Mutating a minibinder against a Burkholderiales cupin

The target is a cupin from Burkholderiales: MKGGGPIRHRPRPSLHPTGTDILHDVIDTDRDAFVAALAGEGFDEVVTVAREPDEALDVHAHPFEAKALILEGELTIRTGETEQHYRAGDIFHLRANEAHSERYGPAGVRYLVGRK

The starting minibinder is: QETDLASVGSALERMAFANVEGRPPDVEREASRMSPASARALRRFVRREGPSFEAVLEYMRGFYPAYYQRFMRRLRRRR

Predicted starting complex, target first:
Amino acid sequence: MKGGGPIRHRPRPSLHPTGTDILHDVIDTDRDAFVAALAGEGFDEVVTVAREPDEALDVHAHPFEAKALILEGELTIRTGETEQHYRAGDIFHLRANEAHSERYGPAGVRYLVGRK
Amino acid sequence: QETDLASVGSALERMAFANVEGRPPDVEREASRMSPASARALRRFVRREGPSFEAVLEYMRGFYPAYYQRFMRRLRRRR
């Protein structure tokens, strides 16, 4: 038996089977855990990235190591002869100065990346 | 504490165009438009390297390559 409540009050166990909570909670939980892992691995700069649908970034390299969690959409990274495809929940990892190119999916991509 | 790539990258692009147009980049105006973490990142860069055209371009190329690519395409179109 529950009163009404909005769970903003204490005793409550729980509360809100509101329809959007599960999806958002999973993404937020994955994000929080990923950020904690980044800190434990020495990634001291965390950057949020959003890229437009069907865009691409030509072959380049960065002076930092990058490790990223895909939050929404999809991204393809080509390193040499290898292509890898990433979608929400996947993690990519690039070494400093590793040459690569990027392509984004039909809904773009949004991701969180640690840099060191 | 997260830096937003689009906020800083777009600001760097505007600073690069200010230099092309012969105007000093307005670093404080750019910083005022973004989150504290993003503003700290921009100000740290400017403090260390200054806001010159060469410094901005080198920083974009290394750290904001999508914005460097876009800037270079836009610059070529002005020709």

All structures and binding effects here are model predictions, so experiments might show something different.

What happens when N19V puts a valine into the binder's first helix? The mutation is predicted to be harmful. Asn19 has no lasting contact with the target, and the variant cannot be placed reliably, so contacts do not explain the result. The starting design remains the parent, the best design so far, on which each trial builds.

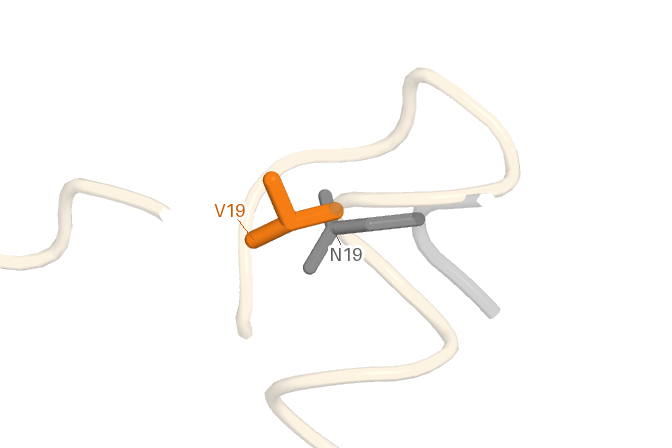
N19V, with the old side chain gray and the new one orange; target residues, blue in close-ups, are too distant to appear here. Only one of the repeated predictions is pictured each time, with dashes for its possible hydrogen bonds; the text goes by what most predictions agree on, which may be fewer bonds.

How does A66L, in the fifth helix, fare? It is also predicted to be harmful. Ala66 rests against the target's Leu57, whereas the leucine variant has no dependable binding pose. Both side chains are nonpolar, so the trouble may be a lack of room for the larger one.

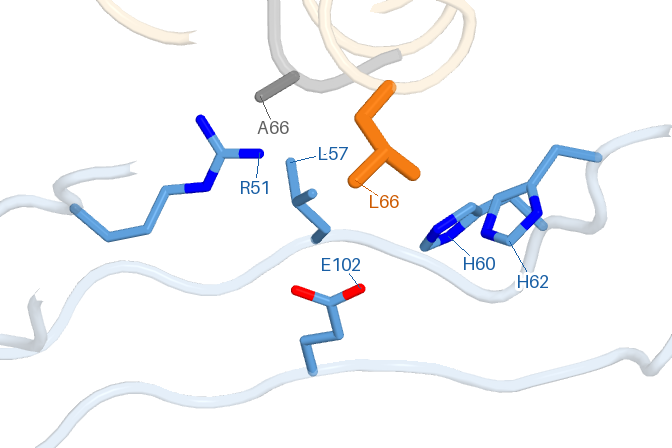
A66L among target residues Arg51, Leu57, His60, His62 and Glu102.

What does L5V do in the first helix? The prediction is a harmful effect, and the parent stands. Leu5 lies against the target's Val47 and Val49 and shares a backbone hydrogen bond with Thr48. The variant's contacts are uncertain, but valine branches close to the backbone and suits helices less well, which could disturb that bond.

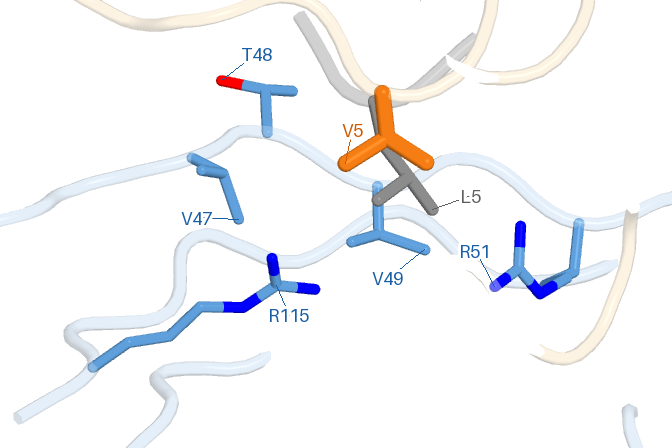
L5V beside target residues Val47, Thr48, Val49 and Arg51.

What if D4Y, in the N-terminal loop, is paired with Q69H in the fifth helix? Together they are predicted to be harmful. In the parent, Asp4 hydrogen-bonds to the target's Thr48, while Gln69 bonds to the backbone of the target's Ala56 and Asp58 and leans on Leu57 and Asp58. Rings may reproduce these bonds poorly, but the variant has no clear placement and neither mutation can be singled out.

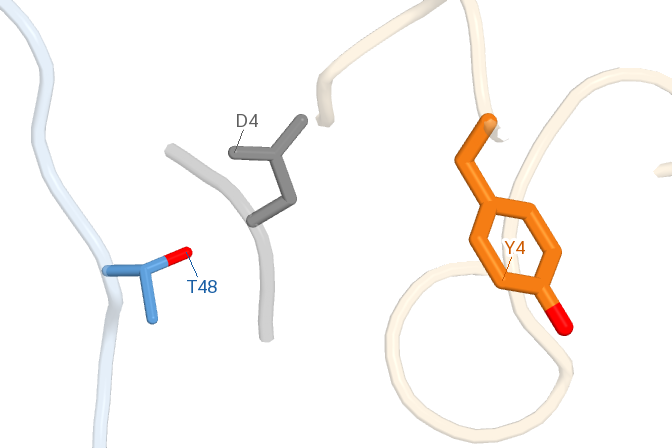
D4Y overlaid on the parent's pose, next to target Thr48.

Does Y67V, in the fifth helix, make a difference? It does, and the predicted effect is harmful. Tyr67 only grazes the target's Arg51, which hardly explains why the valine variant lacks a reliable pose. The large ring might instead support the binder's own fold.

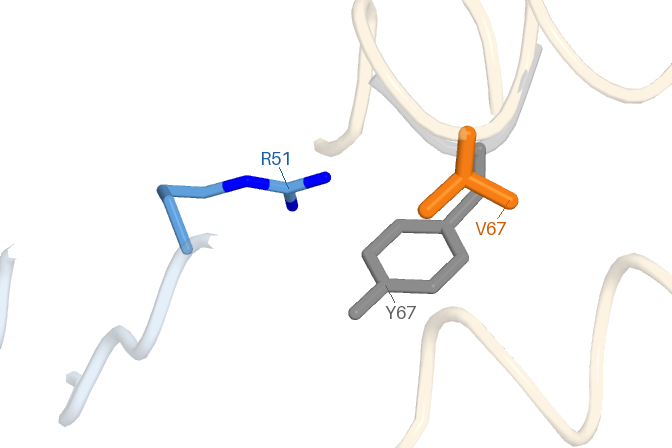
Y67V on the parent's pose, near target Arg51.

How do G62A and F63R work together in the fourth helix? This trial is predicted to be harmful. Gly62 brushes the target's His62, Pro63 and Phe64, while the binder's Phe63 sits against Pro63 and Phe64 and makes a backbone hydrogen bond to the target's Arg115. No trustworthy complex emerges for the variant. Arginine may be a poor partner for those nonpolar rings, though the alanine could also contribute.

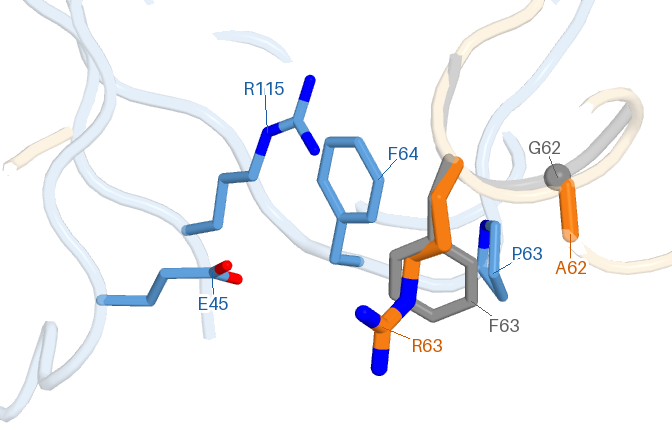
F63R and G62A on the parent's pose, with target Glu45, Pro63, Phe64 and Arg115.

What comes of combining E2N, in the N-terminal loop, with Q69M? The pair is predicted to be harmful, and its contacts are unresolved. Glu2 forms a salt bridge with the target's Arg31 and lies along Val46, Thr48 and Leu112. Asparagine offers that surface less to pack against, and methionine lacks the amide that Gln69 presents to the target's backbone. Either loss could matter.

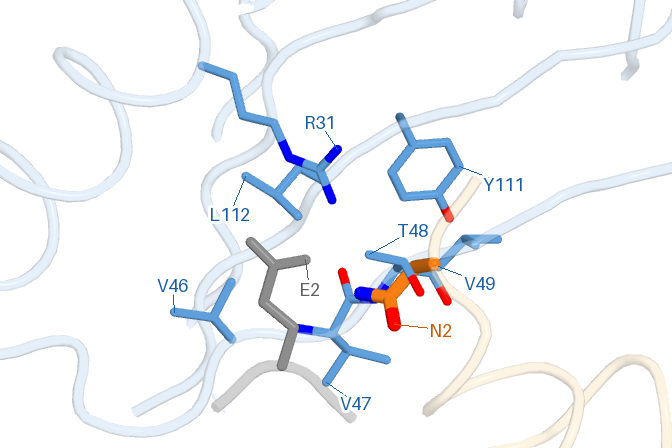
E2N on the parent's pose, with target residues including Arg31, Val46, Thr48 and Leu112.

One position along the loop, what is the effect of T3Q? It is predicted to be harmful. Thr3 pairs backbone to backbone with the target's Val46 and Thr48, and the glutamine variant has no settled pose. Threonine is beta-branched, forking at its first side-chain carbon, which may favor the extended shape needed beside a target strand.

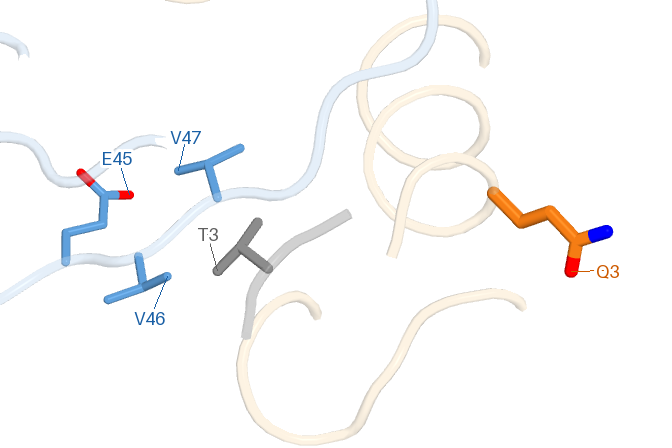
T3Q on the parent's pose, alongside target Glu45, Val46 and Val47.

What about E2Q, which keeps the side chain's size and removes its charge? This too is harmful in the prediction. The variant's position on the target is uncertain, but glutamine cannot make Glu2's salt bridge to the target's Arg31. Being still polar, it probably gains little in return from Val46 and Leu112.

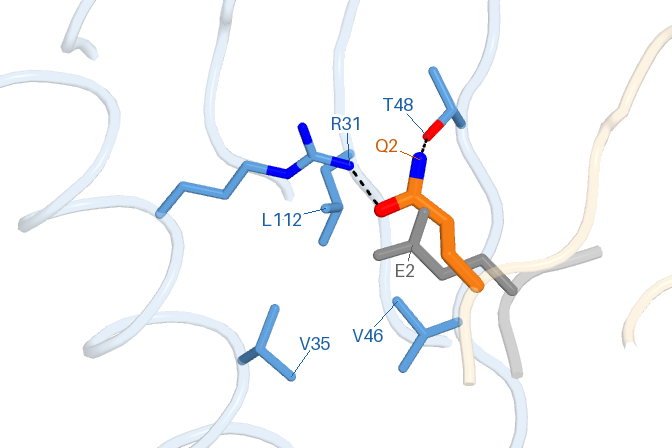
E2Q among target residues Arg31, Val35, Val46, Thr48 and Leu112.

How does the loop respond to an aromatic ring, with T3F? A harmful effect is predicted. Without a reliable pose, there is no telling whether Thr3's backbone bonds to the target's Val46 and Thr48 survive. Phenylalanine, like glutamine, lacks the beta branch, and a more hydrophobic side chain alone appears insufficient.

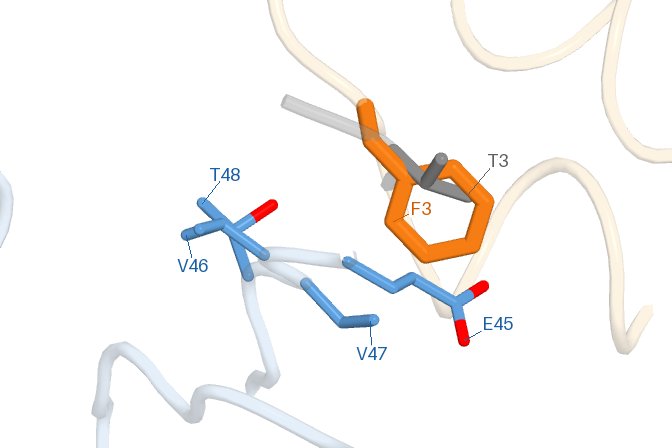
T3F on the parent's pose, beside target Glu45 through Thr48.

What follows when F63H and Y67M replace two aromatic residues? The combination is predicted to be harmful and gives no clear binding arrangement. Histidine is smaller and more polar than Phe63 and may cover the target's Pro63 and Phe64 less well. Tyr67 only skims the target's Arg51, yet replacing it alone was unfavorable, so either mutation could be responsible.

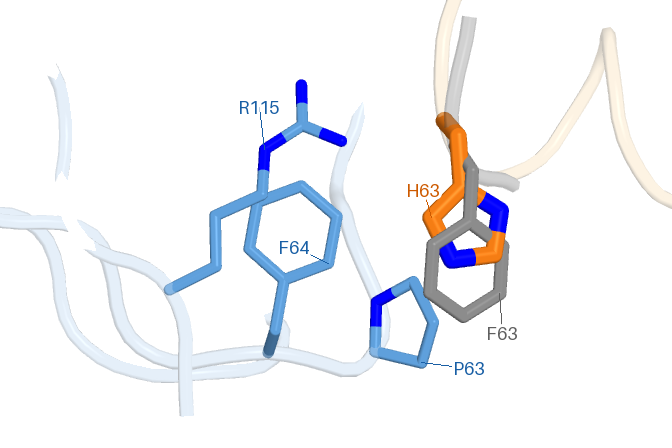
F63H on the parent's pose, near target Pro63, Phe64 and Arg115.

Where does T3V with Q69D leave the design? The trial is predicted to be harmful, so the starting sequence is still the parent. The new contacts are uncertain. Valine keeps Thr3's branching and might preserve the pairing with the target's Val46 and Thr48, whereas aspartate cannot donate hydrogen bonds to the backbone of Ala56 and Asp58 as glutamine can. That casts suspicion on Q69D without isolating it.

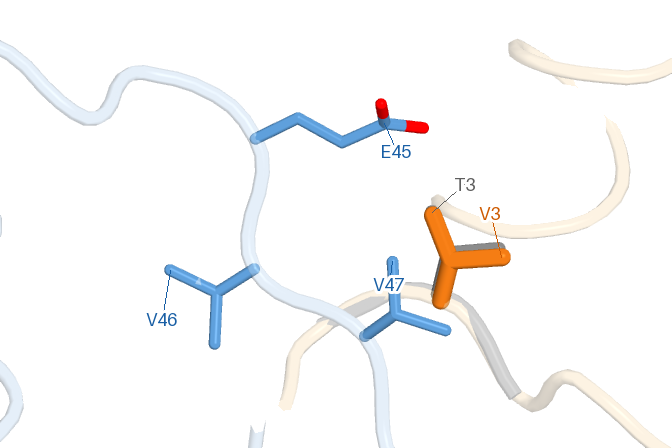
T3V on the parent's pose, with target Glu45, Val46 and Val47.

What happens when E2I makes position 2 nonpolar? It is predicted to be very helpful, and this variant becomes the parent. Ile2 gives up the salt bridge to the target's Arg31, keeps the contacts with Val46, Thr48 and Leu112, and adds Val47. The binder's Asp4 also now packs against Thr48. This largely hydrophobic patch seems to reward a matching side chain more than a charge pair, a benefit that neither asparagine nor glutamine could offer.

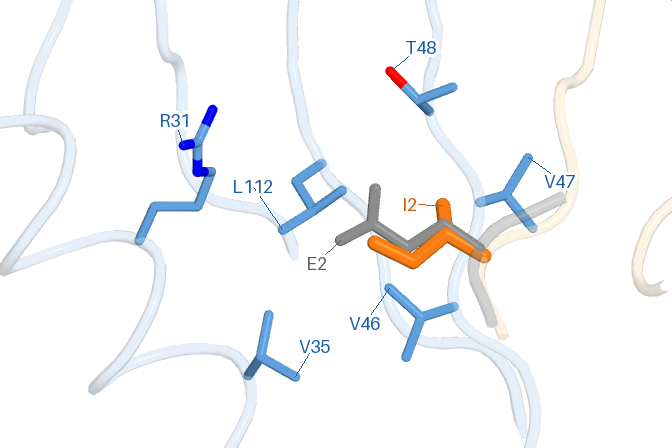
E2I among target residues Arg31, Val46, Val47, Thr48 and Leu112.

On this parent, what does adding a hydroxyl through F63Y do? The prediction is strongly helpful, and Tyr63 is carried forward with Ile2. Like phenylalanine, tyrosine rests on the target's Pro63 and Phe64 and keeps the backbone hydrogen bond to Arg115. Its six-membered ring presumably preserves the fit, but the unchanged contacts do not explain so large a gain.

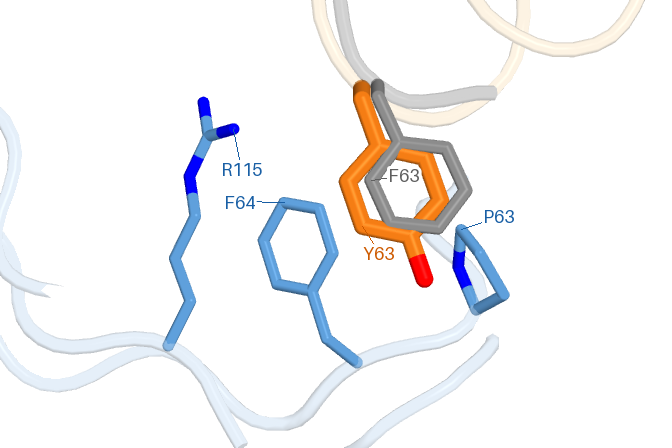
F63Y beside target Pro63, Phe64 and Arg115.

How does the neighboring mutation G62L turn out? It is predicted to be very harmful. Gly62 makes only glancing contact with the target loop from Ala61 to Phe64, and the leucine variant cannot be positioned with confidence. There may be no room for a side chain, or the binder may need a backbone shape that glycine adopts more easily.

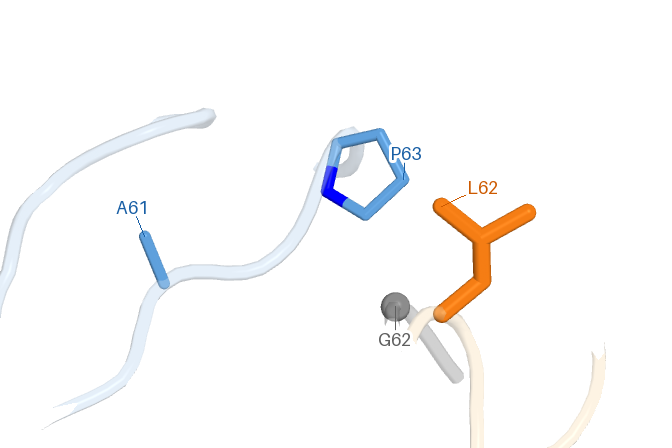
G62L on the parent's pose, near target Ala61 and Pro63.

What is the result of Q69L by itself? A strongly harmful effect is predicted, with no dependable pose. Leucine could in principle pack against the target's Leu57, but its side chain cannot make Gln69's hydrogen bonds to the backbone of Ala56 and Asp58. This single mutation suggests more directly than the earlier pairs that the amide matters.

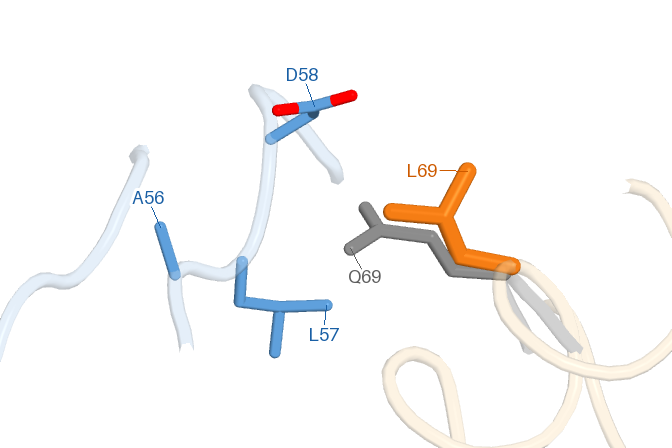
Q69L on the parent's pose, with target Ala56, Leu57 and Asp58.

And if the fifth helix takes both A66G and Q69E? They are predicted to be very harmful, and the parent is unchanged. The variant's contacts cannot be trusted, but glycine removes the methyl group that meets the target's Leu57 and may loosen the helix. Glutamate replaces a hydrogen-bond donor with a negative charge near the target's Asp58. Their separate shares are unknown.

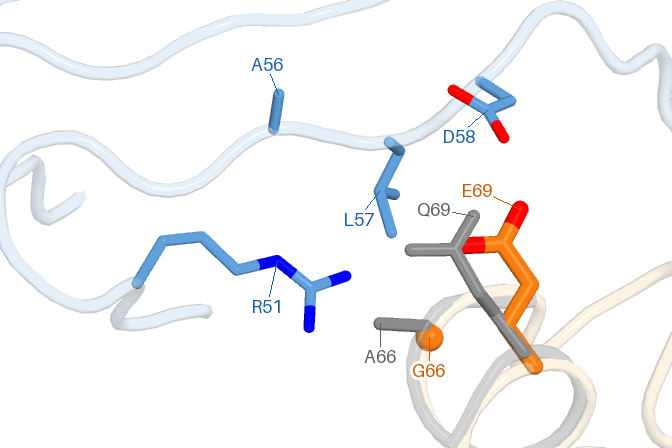
Q69E and A66G with target Arg51, Ala56, Leu57 and Asp58.

What do T3I and L5D do together near the N-terminus? They are predicted to be helpful, and both are kept. Ile3 retains the parent's backbone bonds to the target's Val46 and Thr48 and its contact with Val47, and also reaches Glu45. Asp5 loses Leu5's contact with Val47, but still touches Val49, keeps the backbone bond to Thr48 and forms a salt bridge with Arg51. The gain could come from the larger beta-branched residue, the new charge pair or both.

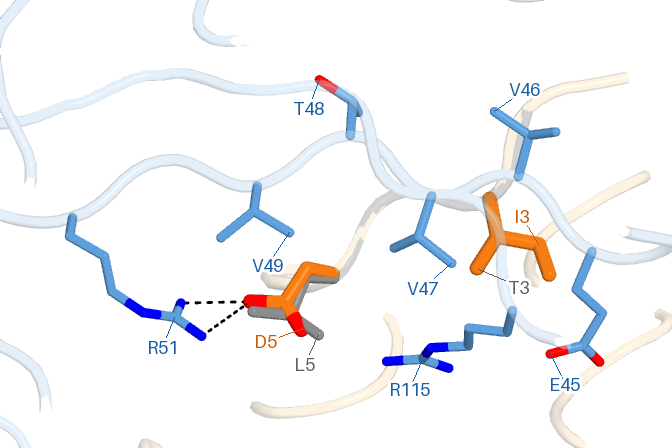
T3I and L5D along target Glu45 through Val49, with Arg51 and Arg115.

The best design overall carries E2I, T3I, L5D and F63Y, has a confidently modelled interface and is predicted to be far better than the start: QIIDDASVGSALERMAFANVEGRPPDVEREASRMSPASARALRRFVRREGPSFEAVLEYMRGYYPAYYQRFMRRLRRRR

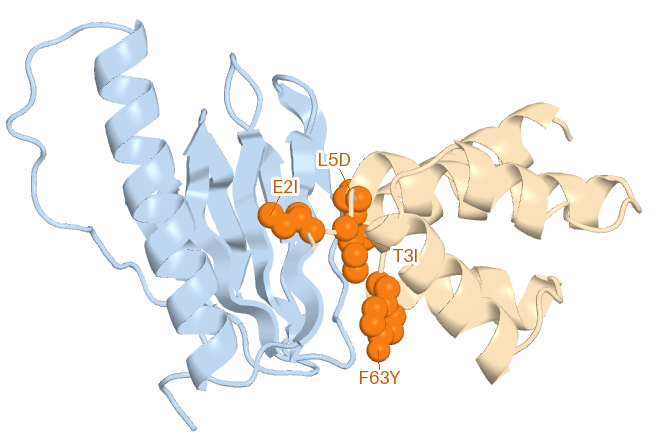
The final complex, with the target pale blue, the binder pale orange and the side chains that differ from the start as orange spheres.

The predictions favor a binder that runs its N-terminal backbone along the target strand from Glu45 to Val49, hydrogen-bonding to Val46 and Thr48. Binder position 2 does best with hydrophobic isoleucine against that strand and Leu112. Position 3 appears to prefer a beta-branched residue, and isoleucine there is favored jointly with an aspartate at position 5 that reaches the target's Arg51. Between them, Asp4 rests against the target's Thr48.

Elsewhere, they favor an aromatic ring, preferably tyrosine, at binder position 63 against the target's Pro63 and Phe64, compact Pro65 and Ala66 against its Leu57, and the Gln69 amide at the backbone of its Ala56 and Asp58. In the final model, the binder's Arg44 and Arg73 also form salt bridges with the target's Glu45 and Asp58, though neither they nor Pro65 are varied in any trial. The changes to avoid, by these predictions, are glutamine at binder position 2, glutamine or phenylalanine at 3, valine at 5, 19 or 67, bulk at 62 or 66, and loss of the amide at 69.